User: One tyrosine stands out on this target: it sits in an exposed strand, next to a second tyrosine and a lysine, and a small binder lies across it. The target is the fibronectin-binding protein from an unclassified Geobacillus, possibly just one domain of it. I'd like to work through edits to the binder, a 63-residue minibinder, and learn what each one does.
Target sequence: MLEKFILNHQYNFIKKQVEMLKQNINQNIDNDVLANIREMSLNKVVSQFSNLNEEQYRLLSEINKIKTELEFDEYIKRIYDYTKHFPYLSEVKLRKLFKNVKKLNIPRNIFNEDKPLTYVSWNDLGSFRKFFIYQFNNKIVGFQSRITLCNKKGYCAFCNSFEELVLISSNSKHNNQTSYYKAFGHYVCLDSERCNKNITDTKQLDEFVRKLYLTRGAR
Starting binder sequence: MIVRLDLDTMEVEVFPPIDPNADDDEDEIDPLGLTPYQRKLHRIAEKYIAVGLDILQRRKAAQ

A model of the two together, with the target as the first chain:
Amino acid sequence: MLEKFILNHQYNFIKKQVEMLKQNINQNIDNDVLANIREMSLNKVVSQFSNLNEEQYRLLSEINKIKTELEFDEYIKRIYDYTKHFPYLSEVKLRKLFKNVKKLNIPRNIFNEDKPLTYVSWNDLGSFRKFFIYQFNNKIVGFQSRITLCNKKGYCAFCNSFEELVLISSNSKHNNQTSYYKAFGHYVCLDSERCNKNITDTKQLDEFVRKLYLTRGAR
Amino acid sequence: MIVRLDLDTMEVEVFPPIDPNADDDEDEIDPLGLTPYQRKLHRIAEKYIAVGLDILQRRKAAQ
Repeated sequence: MLEKFILNHQYNFIKKQVEMLKQNINQNIDNDVLANIREMSLNKVVSQFSNLNEEQYRLLSEINKIKTELEFDEYIKRIYDYTKHFPYLSEVKLRKLFKNVKKLNIPRNIFNEDKPLTYVSWNDLGSFRKFFIYQFNNKIVGFQSRITLCNKKGYCAFCNSFEELVLISSNSKHNNQTSYYKAFGHYVCLDSERCNKNITDTKQLDEFVRKLYLTRGAR
Repeated sequence: MIVRLDLDTMEVEVFPPIDPNADDDEDEIDPLGLTPYQRKLHRIAEKYIAVGLDILQRRKAAQ
């Protein structure tokens, strides 16, 4: 009866808290310390949500009661059942998101119905473009960046995990209105599927989108 | 030419000495829809973006 209410990055955050709790339980920690760790874990999990109802809170609070490897796995599976998939978009809506894009080739299986996603992304390496579909302020946006292969590992700006990286870069919308040229960029995961499994907050994605759009009102 | 890098935002501004006419190149697919001149400026900006990102990577690795 409970509707899905967990976003992909929140699911990944909860998984991370469960793994940290599991490691602490396996280390024969004092019971008073363990009780504090459980309370901290629950507080962190609850803090990911703004308006939990009683049943949602009850579900999340089960993290306080898990002790065995089987119980950890069962908790994760239950949380996954309440995790939203990324909204499906028709071909018409996809084309509208990228209406000014030359020679757009949208891959067929960009919506992975088997797993939740924080963002949808694909590479067009032949044209050095990386495409993104993301829900920003309850609105689906589509955008692109330049992609440059760099053959290095490091910390992804979107997920903060140590991964194989690419350089993405973009420009300000008002570059045609000024005497200077403005660009910005980040190292991000080469593999967006790994990024979607790692990402636990959307701050950097939100900032990237803001940079693309908030400069349109510059005087 | 002046280049300004902001390590907090990872934004780069390139101030060219002159604003030349856009080169009259063929319309090939550019990743960001840039003119040939803007593409040159973007490549300059990307060089400094990469420098700044490498600095931040080293700082994060030292934590």
What holds them together at the outset?

Advisor: That tyrosine is the target's Y181, with Y180 and K182 beside it. The binder's second strand pairs with this target strand through V12 and V14, while its helix lays L41 and H42 on Y181. Further along the helix, D54 and Q57 reach the target's K152 and Y155. Structures and outcomes alike are computed predictions, judged at the binding interface, not measurements.

User: Trial 1 combines L to S at position 32, in a loop, with D to T at position 54, on the helix. Would the pair likely compromise the binder's hold on the target?

Advisor: Unlikely; the predicted hold stays about the same, so the starting design remains the running best. L32 packs on the target's S145, R146 and S170, but S32 only grazes R129 and N171. D54 has a salt bridge with K152 and an H-bond to Y187, and T54 keeps only a slight touch on Y187. Elsewhere, binder E11 gains a salt bridge with K211 and M10 packs on H186, which may offset the losses.

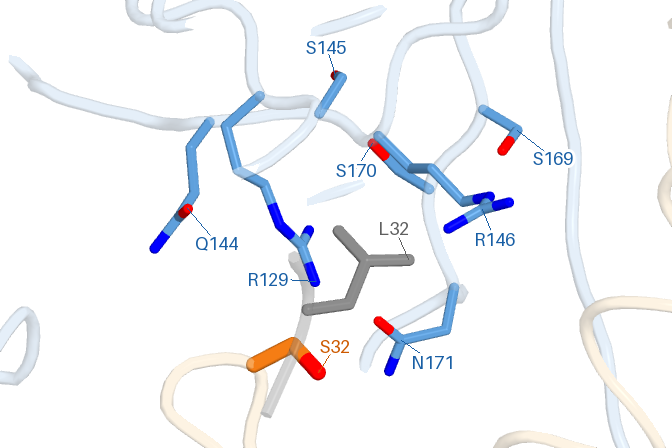
L to S at position 32, with the old side chain gray, the new one orange and target residues including R129, S145, R146 and S170 blue. Only one of the repeated predictions is pictured each time, with dashes for its possible hydrogen bonds; some don't hold up in repeat predictions, and the text doesn't count them.

User: Trial 2 is E to R at position 13, on the pairing strand. What is its expected impact on binding strength?

Advisor: Predicted binding strength is essentially unaffected, and the running best stands. E13 packs on the target's Y180 and K182, and R13 does too. The neighboring E11 loses its contact and salt bridge with K182. A positive charge beside a lysine looks unfavorable, so the contacts don't explain why the edit costs so little.

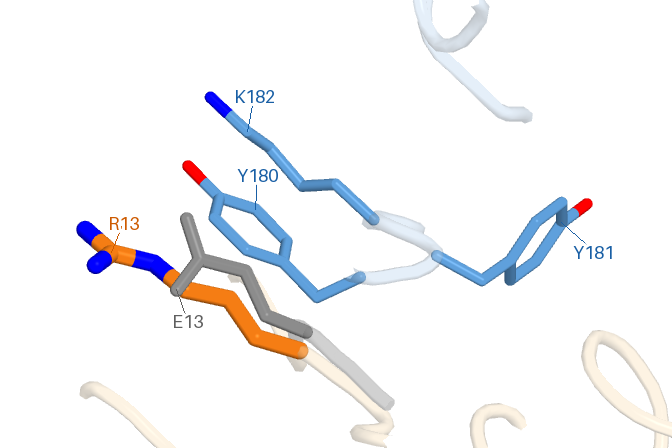
E to R at position 13, near target residues Y180, Y181 and K182.

User: Trial 3 is H to D at position 42, mid-helix. Keep or toss, binding-wise?

Advisor: Toss; binding is predicted to be far worse than with the running best. H42 packs on the target's S169, S170 and Y181 and H-bonds to S169 and Y181. With D42, the prediction no longer places the binder with any confidence. Aspartate is smaller, acidic and has no aromatic ring, so it probably can't replace histidine against Y181.

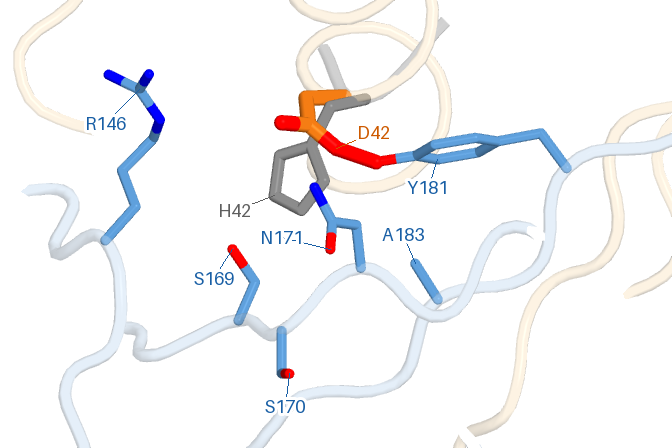
H to D at position 42, near target residues S169, S170 and Y181.

User: Trial 4 pairs E to Q at position 13 with L to V at position 41, on the helix. Is that likely to be harmful?

Advisor: No, likely neutral, with the running best unchanged. Q13 still packs on the target's Y180 but no longer on K182. V41 still packs on Y181, as L41 does, though binder Q38 loses its own contact there. Valine is still a nonpolar side chain, which probably suffices against the tyrosine.

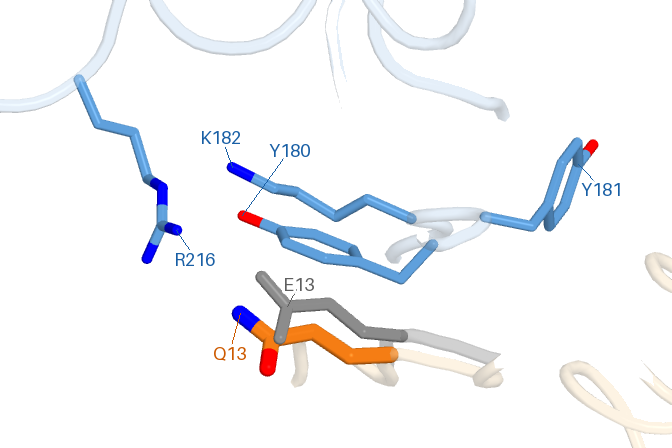
E to Q at position 13, near target residues Y180, Y181 and K182.

User: Trial 5 makes two strand edits, V to A at position 12 and E to K at position 13. Relative to the running best, would they be expected to raise predicted binding or reduce it?

Advisor: Neither, most likely; predicted binding is about level and the running best stays. A12 keeps V12's backbone-backbone H-bond with the target's A183, and K13 packs on Y180 and K182 just as E13 does. Backbone pairing doesn't require a particular side chain, which may be why the smaller alanine is tolerated.

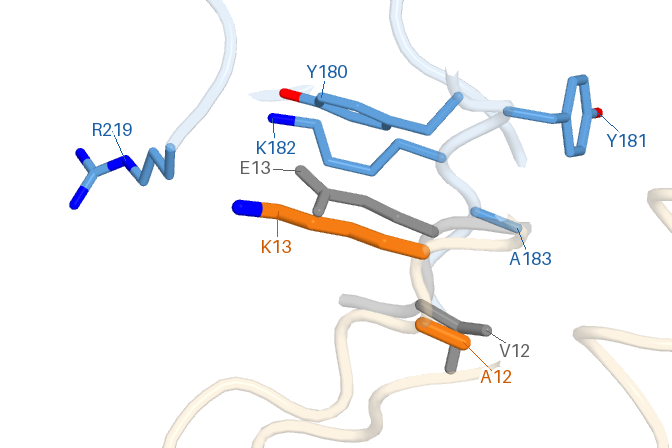
V to A at position 12 and E to K at position 13, near target residues Y180, K182 and A183.

User: Trial 6 stays on the strand: E to D at position 11 and F to M at position 15. Would this compromise the hold?

Advisor: Unlikely; the modelled hold is about the same, and nothing is carried forward. E11 has a salt bridge with the target's K182 and packs on K182 and K211. D11 has salt bridges with both lysines but packs only on K182. M15 still packs on Y180, as F15 does. Binder M10 loses its backbone H-bond with G185, while E46 gains packing on R146. Both edits preserve character, acidic at 11 and nonpolar at 15, which fits the small effect.

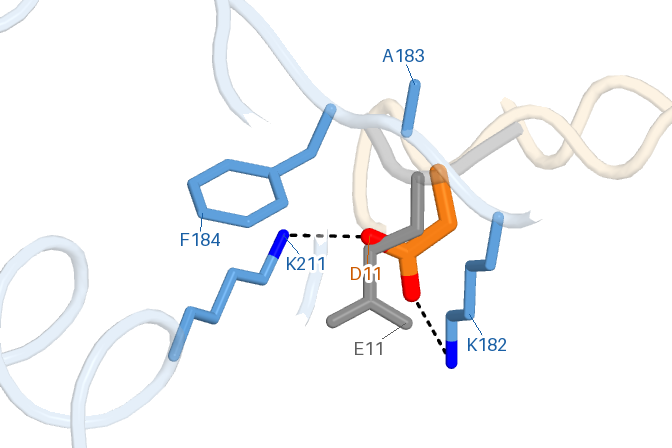
E to D at position 11, near target residues K182, F184 and K211.

User: Trial 7 is L to M at position 41. What is the expected effect on binding strength?

Advisor: It is predicted to be unaffected, so the running best stands. M41 packs on the target's Y181 just as L41 does, although binder L34 loses its contact with that tyrosine. Methionine is also nonpolar and of similar size, a likely reason the swap is tolerated.

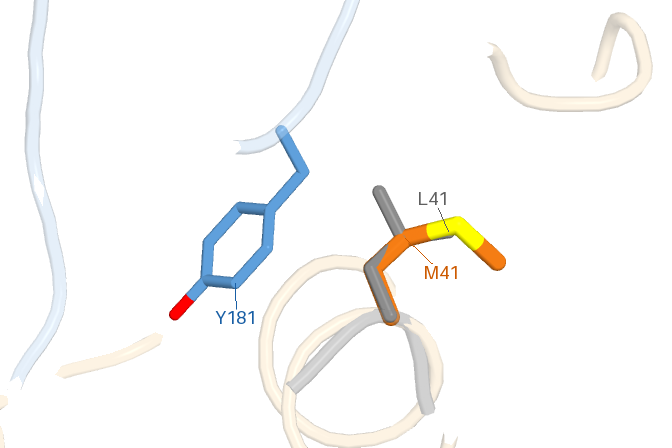
L to M at position 41, against target residue Y181.

User: Trial 8 is E to K at position 46, on the helix, which reverses the charge. Keep or toss?

Advisor: Either; predicted binding is about the same, and the running best is unchanged. E46 has a salt bridge with the target's R146 and an H-bond to S169. K46 gives up both, H-bonding to T148 and packing on L167 instead. Binder D30 now forms a salt bridge with R146, perhaps making up for the lost acid.

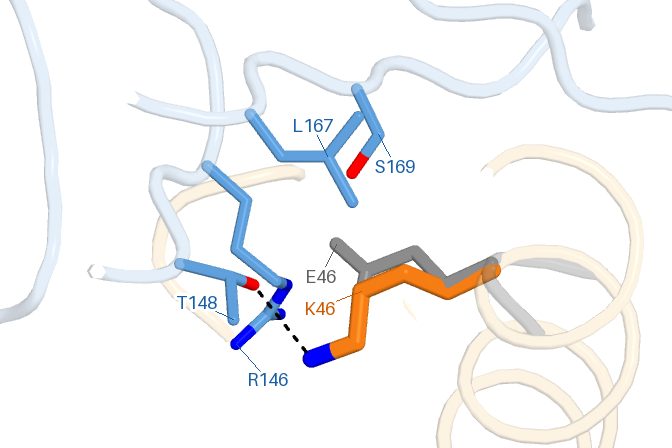
E to K at position 46, near target residues R146, T148, L167 and S169.

User: Trial 9 is P to D at position 31, in the loop before the helix. Is it likely to be harmful?

Advisor: No, likely beneficial: binding is predicted to be better, and D31 is carried forward in a new running best. Both P31 and D31 pack on the target's R129, and an acid there plausibly suits the arginine's positive charge. Elsewhere, binder P20 gains packing on S179 and Y180, and N21 H-bonds to the backbone of N175. L32 loses S145.

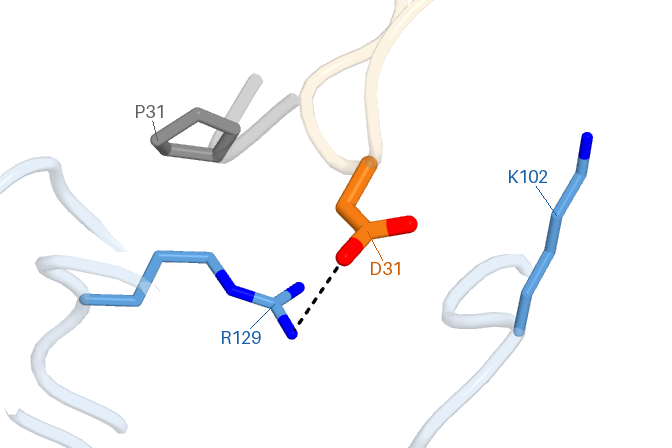
P to D at position 31, with the old binder laid onto the new pose near target residues K102 and R129.

User: With D31 in place, trial 10 combines L to P at position 34, in the loop, with L to A at position 41. Is predicted binding likely to rise or fall?

Advisor: Fall, most likely, and by a large margin in the predictions; the running best stays. L34 packs on the target's Y181, but P34 has no lasting contact. A41 still packs on Y181, with a smaller side chain. The P20 and N21 contacts with S179, Y180 and N175 also vanish, though E46 gains R146. Less nonpolar cover over Y181 may contribute, but the two edits can't be separated.

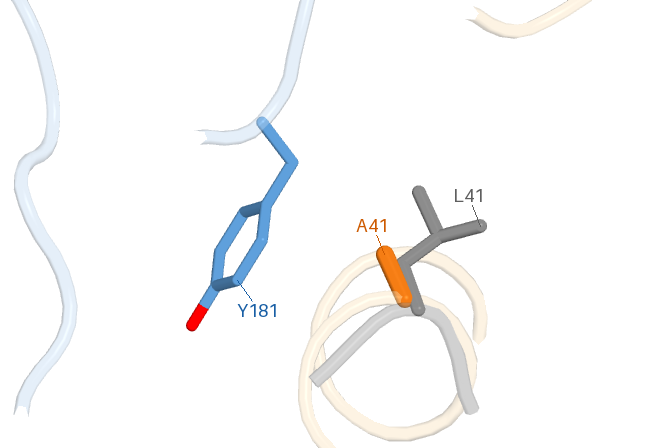
L to A at position 41, against target residue Y181.

User: Trial 11 replaces two acids: E to W at position 11 and D to I at position 54. Would that compromise the hold?

Advisor: Yes, likely compromising it; predicted binding is worse than the running best, which is kept. E11 has salt bridges with the target's K182 and K211. W11 packs on both lysines, plus S172, A183 and F184, but carries no charge to pair with them. I54 loses D54's salt bridge with K152 and H-bond to Y187. Binder Q57 also loses its H-bond to the backbone of Y155. Losing charge pairs with lysines may be the cost, though which edit matters more is unresolved.

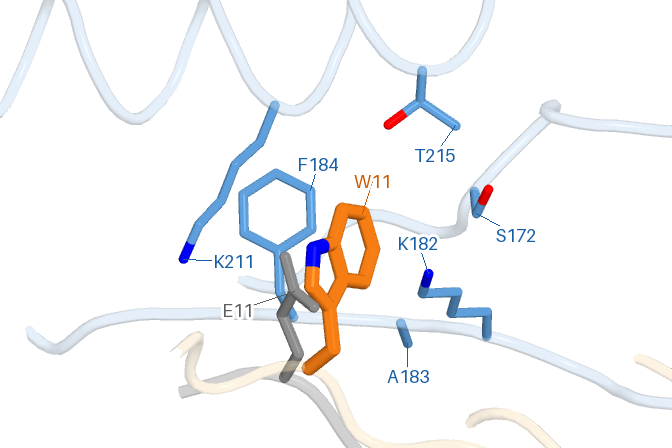
E to W at position 11, near target residues S172, K182, F184 and K211.

User: Trial 12 has E to V at position 13 and D to Y at position 31. What is the expected impact on binding strength?

Advisor: Predicted binding strength decreases, and the running best remains. V13 still packs on the target's Y180 and K182. Y31 keeps R129 and adds packing and an H-bond with R146. Against those gains, binder P20 loses S179 and Y180, and E11 loses its packing on K211. The contacts don't clearly explain the drop, nor show which edit causes it.

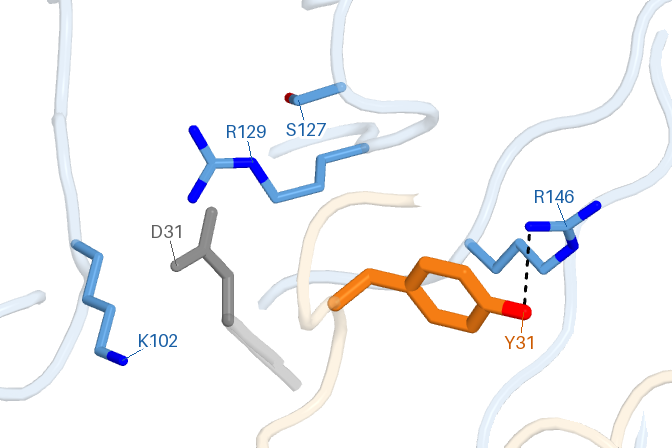
D to Y at position 31, near target residues K102, R129 and R146.

User: Trial 13 joins P to V at position 16, on the strand, with L to F at position 32, in the loop. Keep or toss?

Advisor: Keep; binding is predicted to improve, and V16 and F32 join D31 in the new running best. P16 only brushes the target's S179 and Y180, whereas V16 forms a backbone-backbone H-bond with Y181. Proline lacks the backbone N–H that valine has, which may be why pairing extends here. F32 packs on R129, Q144 and R146, as L32 does, and adds S145. Binder D8 gains a backbone H-bond to Q204, while T9 and M10 lose theirs to K211 and G185. The credit can't be divided between the two edits.

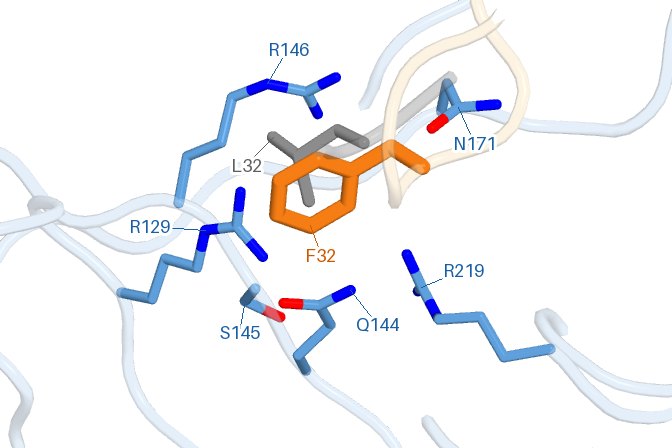
L to F at position 32, near target residues R129, Q144, S145 and R146.

User: Trial 14 is I to V at position 18, just past the strand. Is it likely to be harmful?

Advisor: No, likely neutral; the running best holds. V18 keeps every contact I18 has: the backbone-backbone H-bond with the target's S179 and packing on S179, Y180 and Y181. Both side chains are nonpolar and close in size, which fits the lack of change.

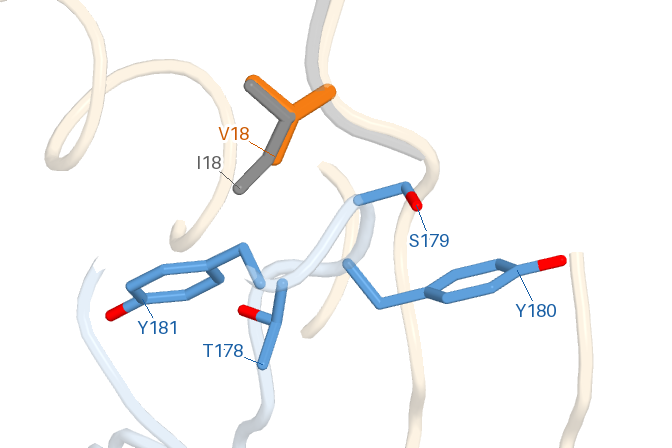
I to V at position 18, near target residues S179, Y180 and Y181.

User: Trial 15 is F to Y at position 15 with D to P at position 31, returning the loop to proline. Would predicted binding go up or down?

Advisor: Neither; predicted binding is about unchanged, and the running best keeps F15 and D31. Y15 packs on the target's Y180 and K182, as F15 does. D31 now has a salt bridge with R129, a side-chain H-bond to the backbone of K102, and backbone H-bonds to N100 and Q144. P31 merely grazes R129 and Q144. The contacts don't explain why losing so much costs so little.

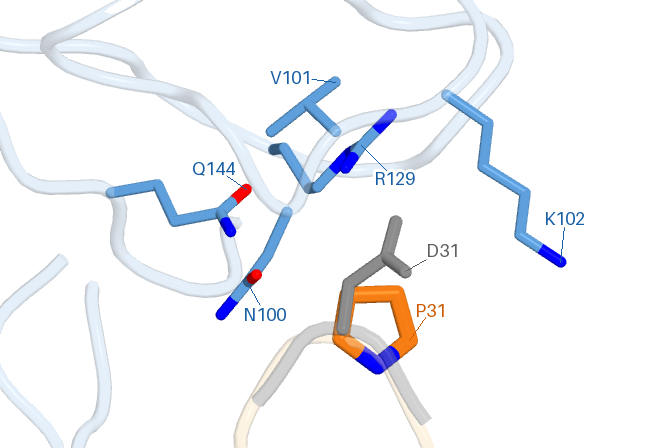
D to P at position 31, near target residues N100, K102, R129 and Q144.

User: Trial 16 is A to L at position 50, on the helix. Would it compromise the hold?

Advisor: Unlikely; the hold is expected to stay the same, and the running best stands. A50 lightly touches the target's L167 and Y187, while L50 packs properly on L167. Nonpolar against nonpolar is compatible, but the added contact brings no predicted gain.

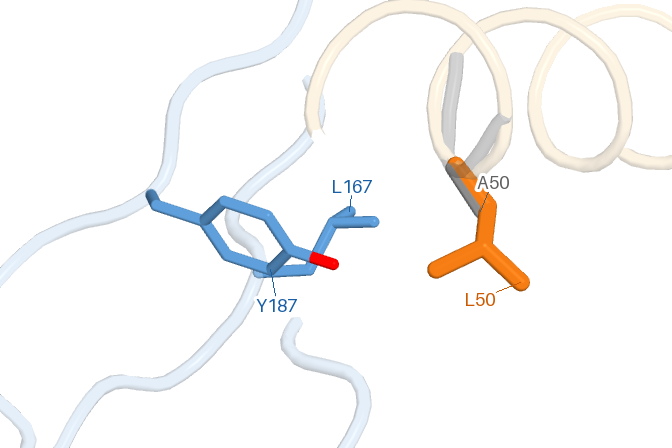
A to L at position 50, near target residues L167 and Y187.

User: Trial 17 is F to D at position 15 and P to W at position 17, both on the strand. What is the expected impact?

Advisor: Predicted binding strength is unaffected, so neither edit is carried forward. D15 still packs on the target's Y180 and K182 and adds a salt bridge with K182. W17 packs on Y180, as P17 does. Binder E13 loses its salt bridge with K182, and R4 brings a like charge near that lysine. One acid may simply be replacing another as K182's partner.

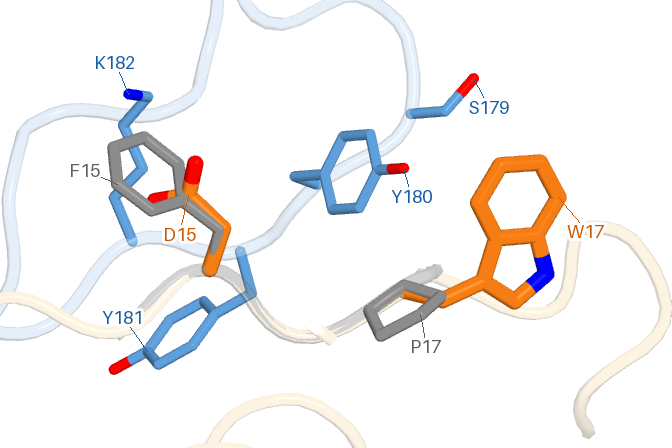
F to D at position 15 and P to W at position 17, near target residues S179, Y180, Y181 and K182.

User: Trial 18 is E to R at position 13 with A to R at position 45, on the helix. Keep or toss?

Advisor: Toss; binding is predicted to be far worse, and the running best is unchanged. E13 now has salt bridges with the target's K182 and K211, while R13 only skims A183 and F184. A45 lightly touches A183, and R45 makes no stable contact. Binder D31 also loses V101 and its H-bond to the backbone of K102. Repulsion between R13 and the lysines is a plausible factor. E to R was tolerated alone in trial 2, but E13 had no salt bridges there, and R45 may share the blame.

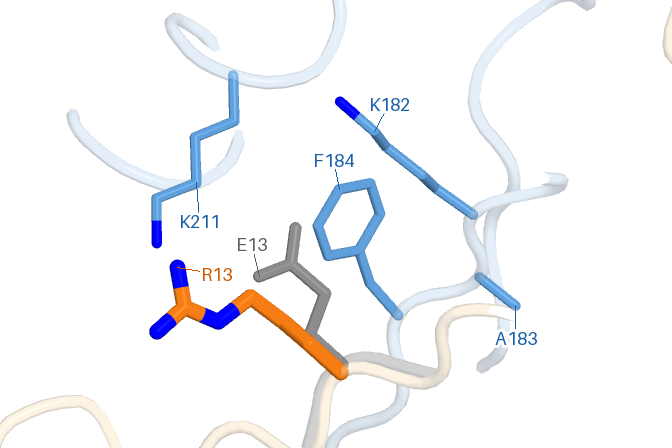
E to R at position 13, near target residues K182, A183, F184 and K211.

User: That was the last trial. Which design is the overall best?

Advisor: The one carrying P to D at position 31, P to V at position 16 and L to F at position 32. It is predicted to bind far better than the start.
Final binder sequence: MIVRLDLDTMEVEVFVPIDPNADDDEDEIDDFGLTPYQRKLHRIAEKYIAVGLDILQRRKAAQ

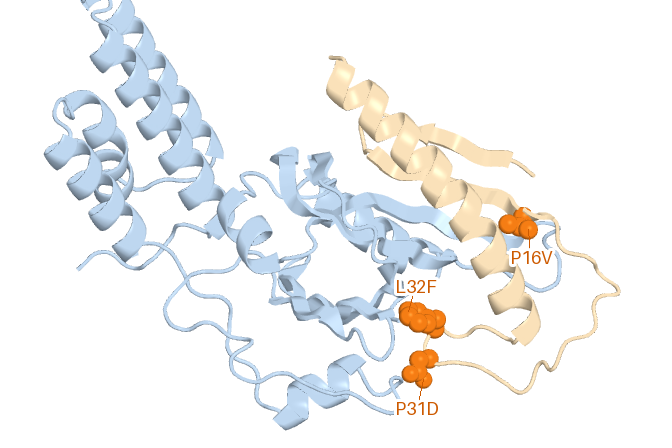
The whole final complex, target pale blue and binder pale orange, with the side chains that differ from the start as orange spheres.

User: So what does this target want from a binder?

Advisor: First, the predictions favor a strand that pairs well with the target's. At the start, V12 and V14 pair with A183 and Y181; in the final design, V12, V14 and V16 pair with G185, A183 and Y181. Proline at 16 is best avoided, though its replacement was tested only alongside F32.

Next, they favor acids facing the lysines. E11 and E13 both have salt bridges with K211, and E13 also with K182. Aspartate is tolerated at 11. Position 13 accepted several swaps in the starting pose, but arginine there looks risky in the final one.

Y181 wants nonpolar cover from L34 and L41. Valine or methionine serves at 41; proline at 34 together with alanine at 41 does not. H42 is the clearest single requirement: keep the histidine, and avoid aspartate.

In the loop, F32 suits the patch around R129 and R146. D31 helped in the predictions when introduced, yet proline was tolerated later alongside Y15, so its value is less certain.

Farther down the helix, I49 and L53 pack on F184 and Y187, while Q57 and K60 reach Y155 and N160. None of those four was varied, so their importance is inferred from contacts alone.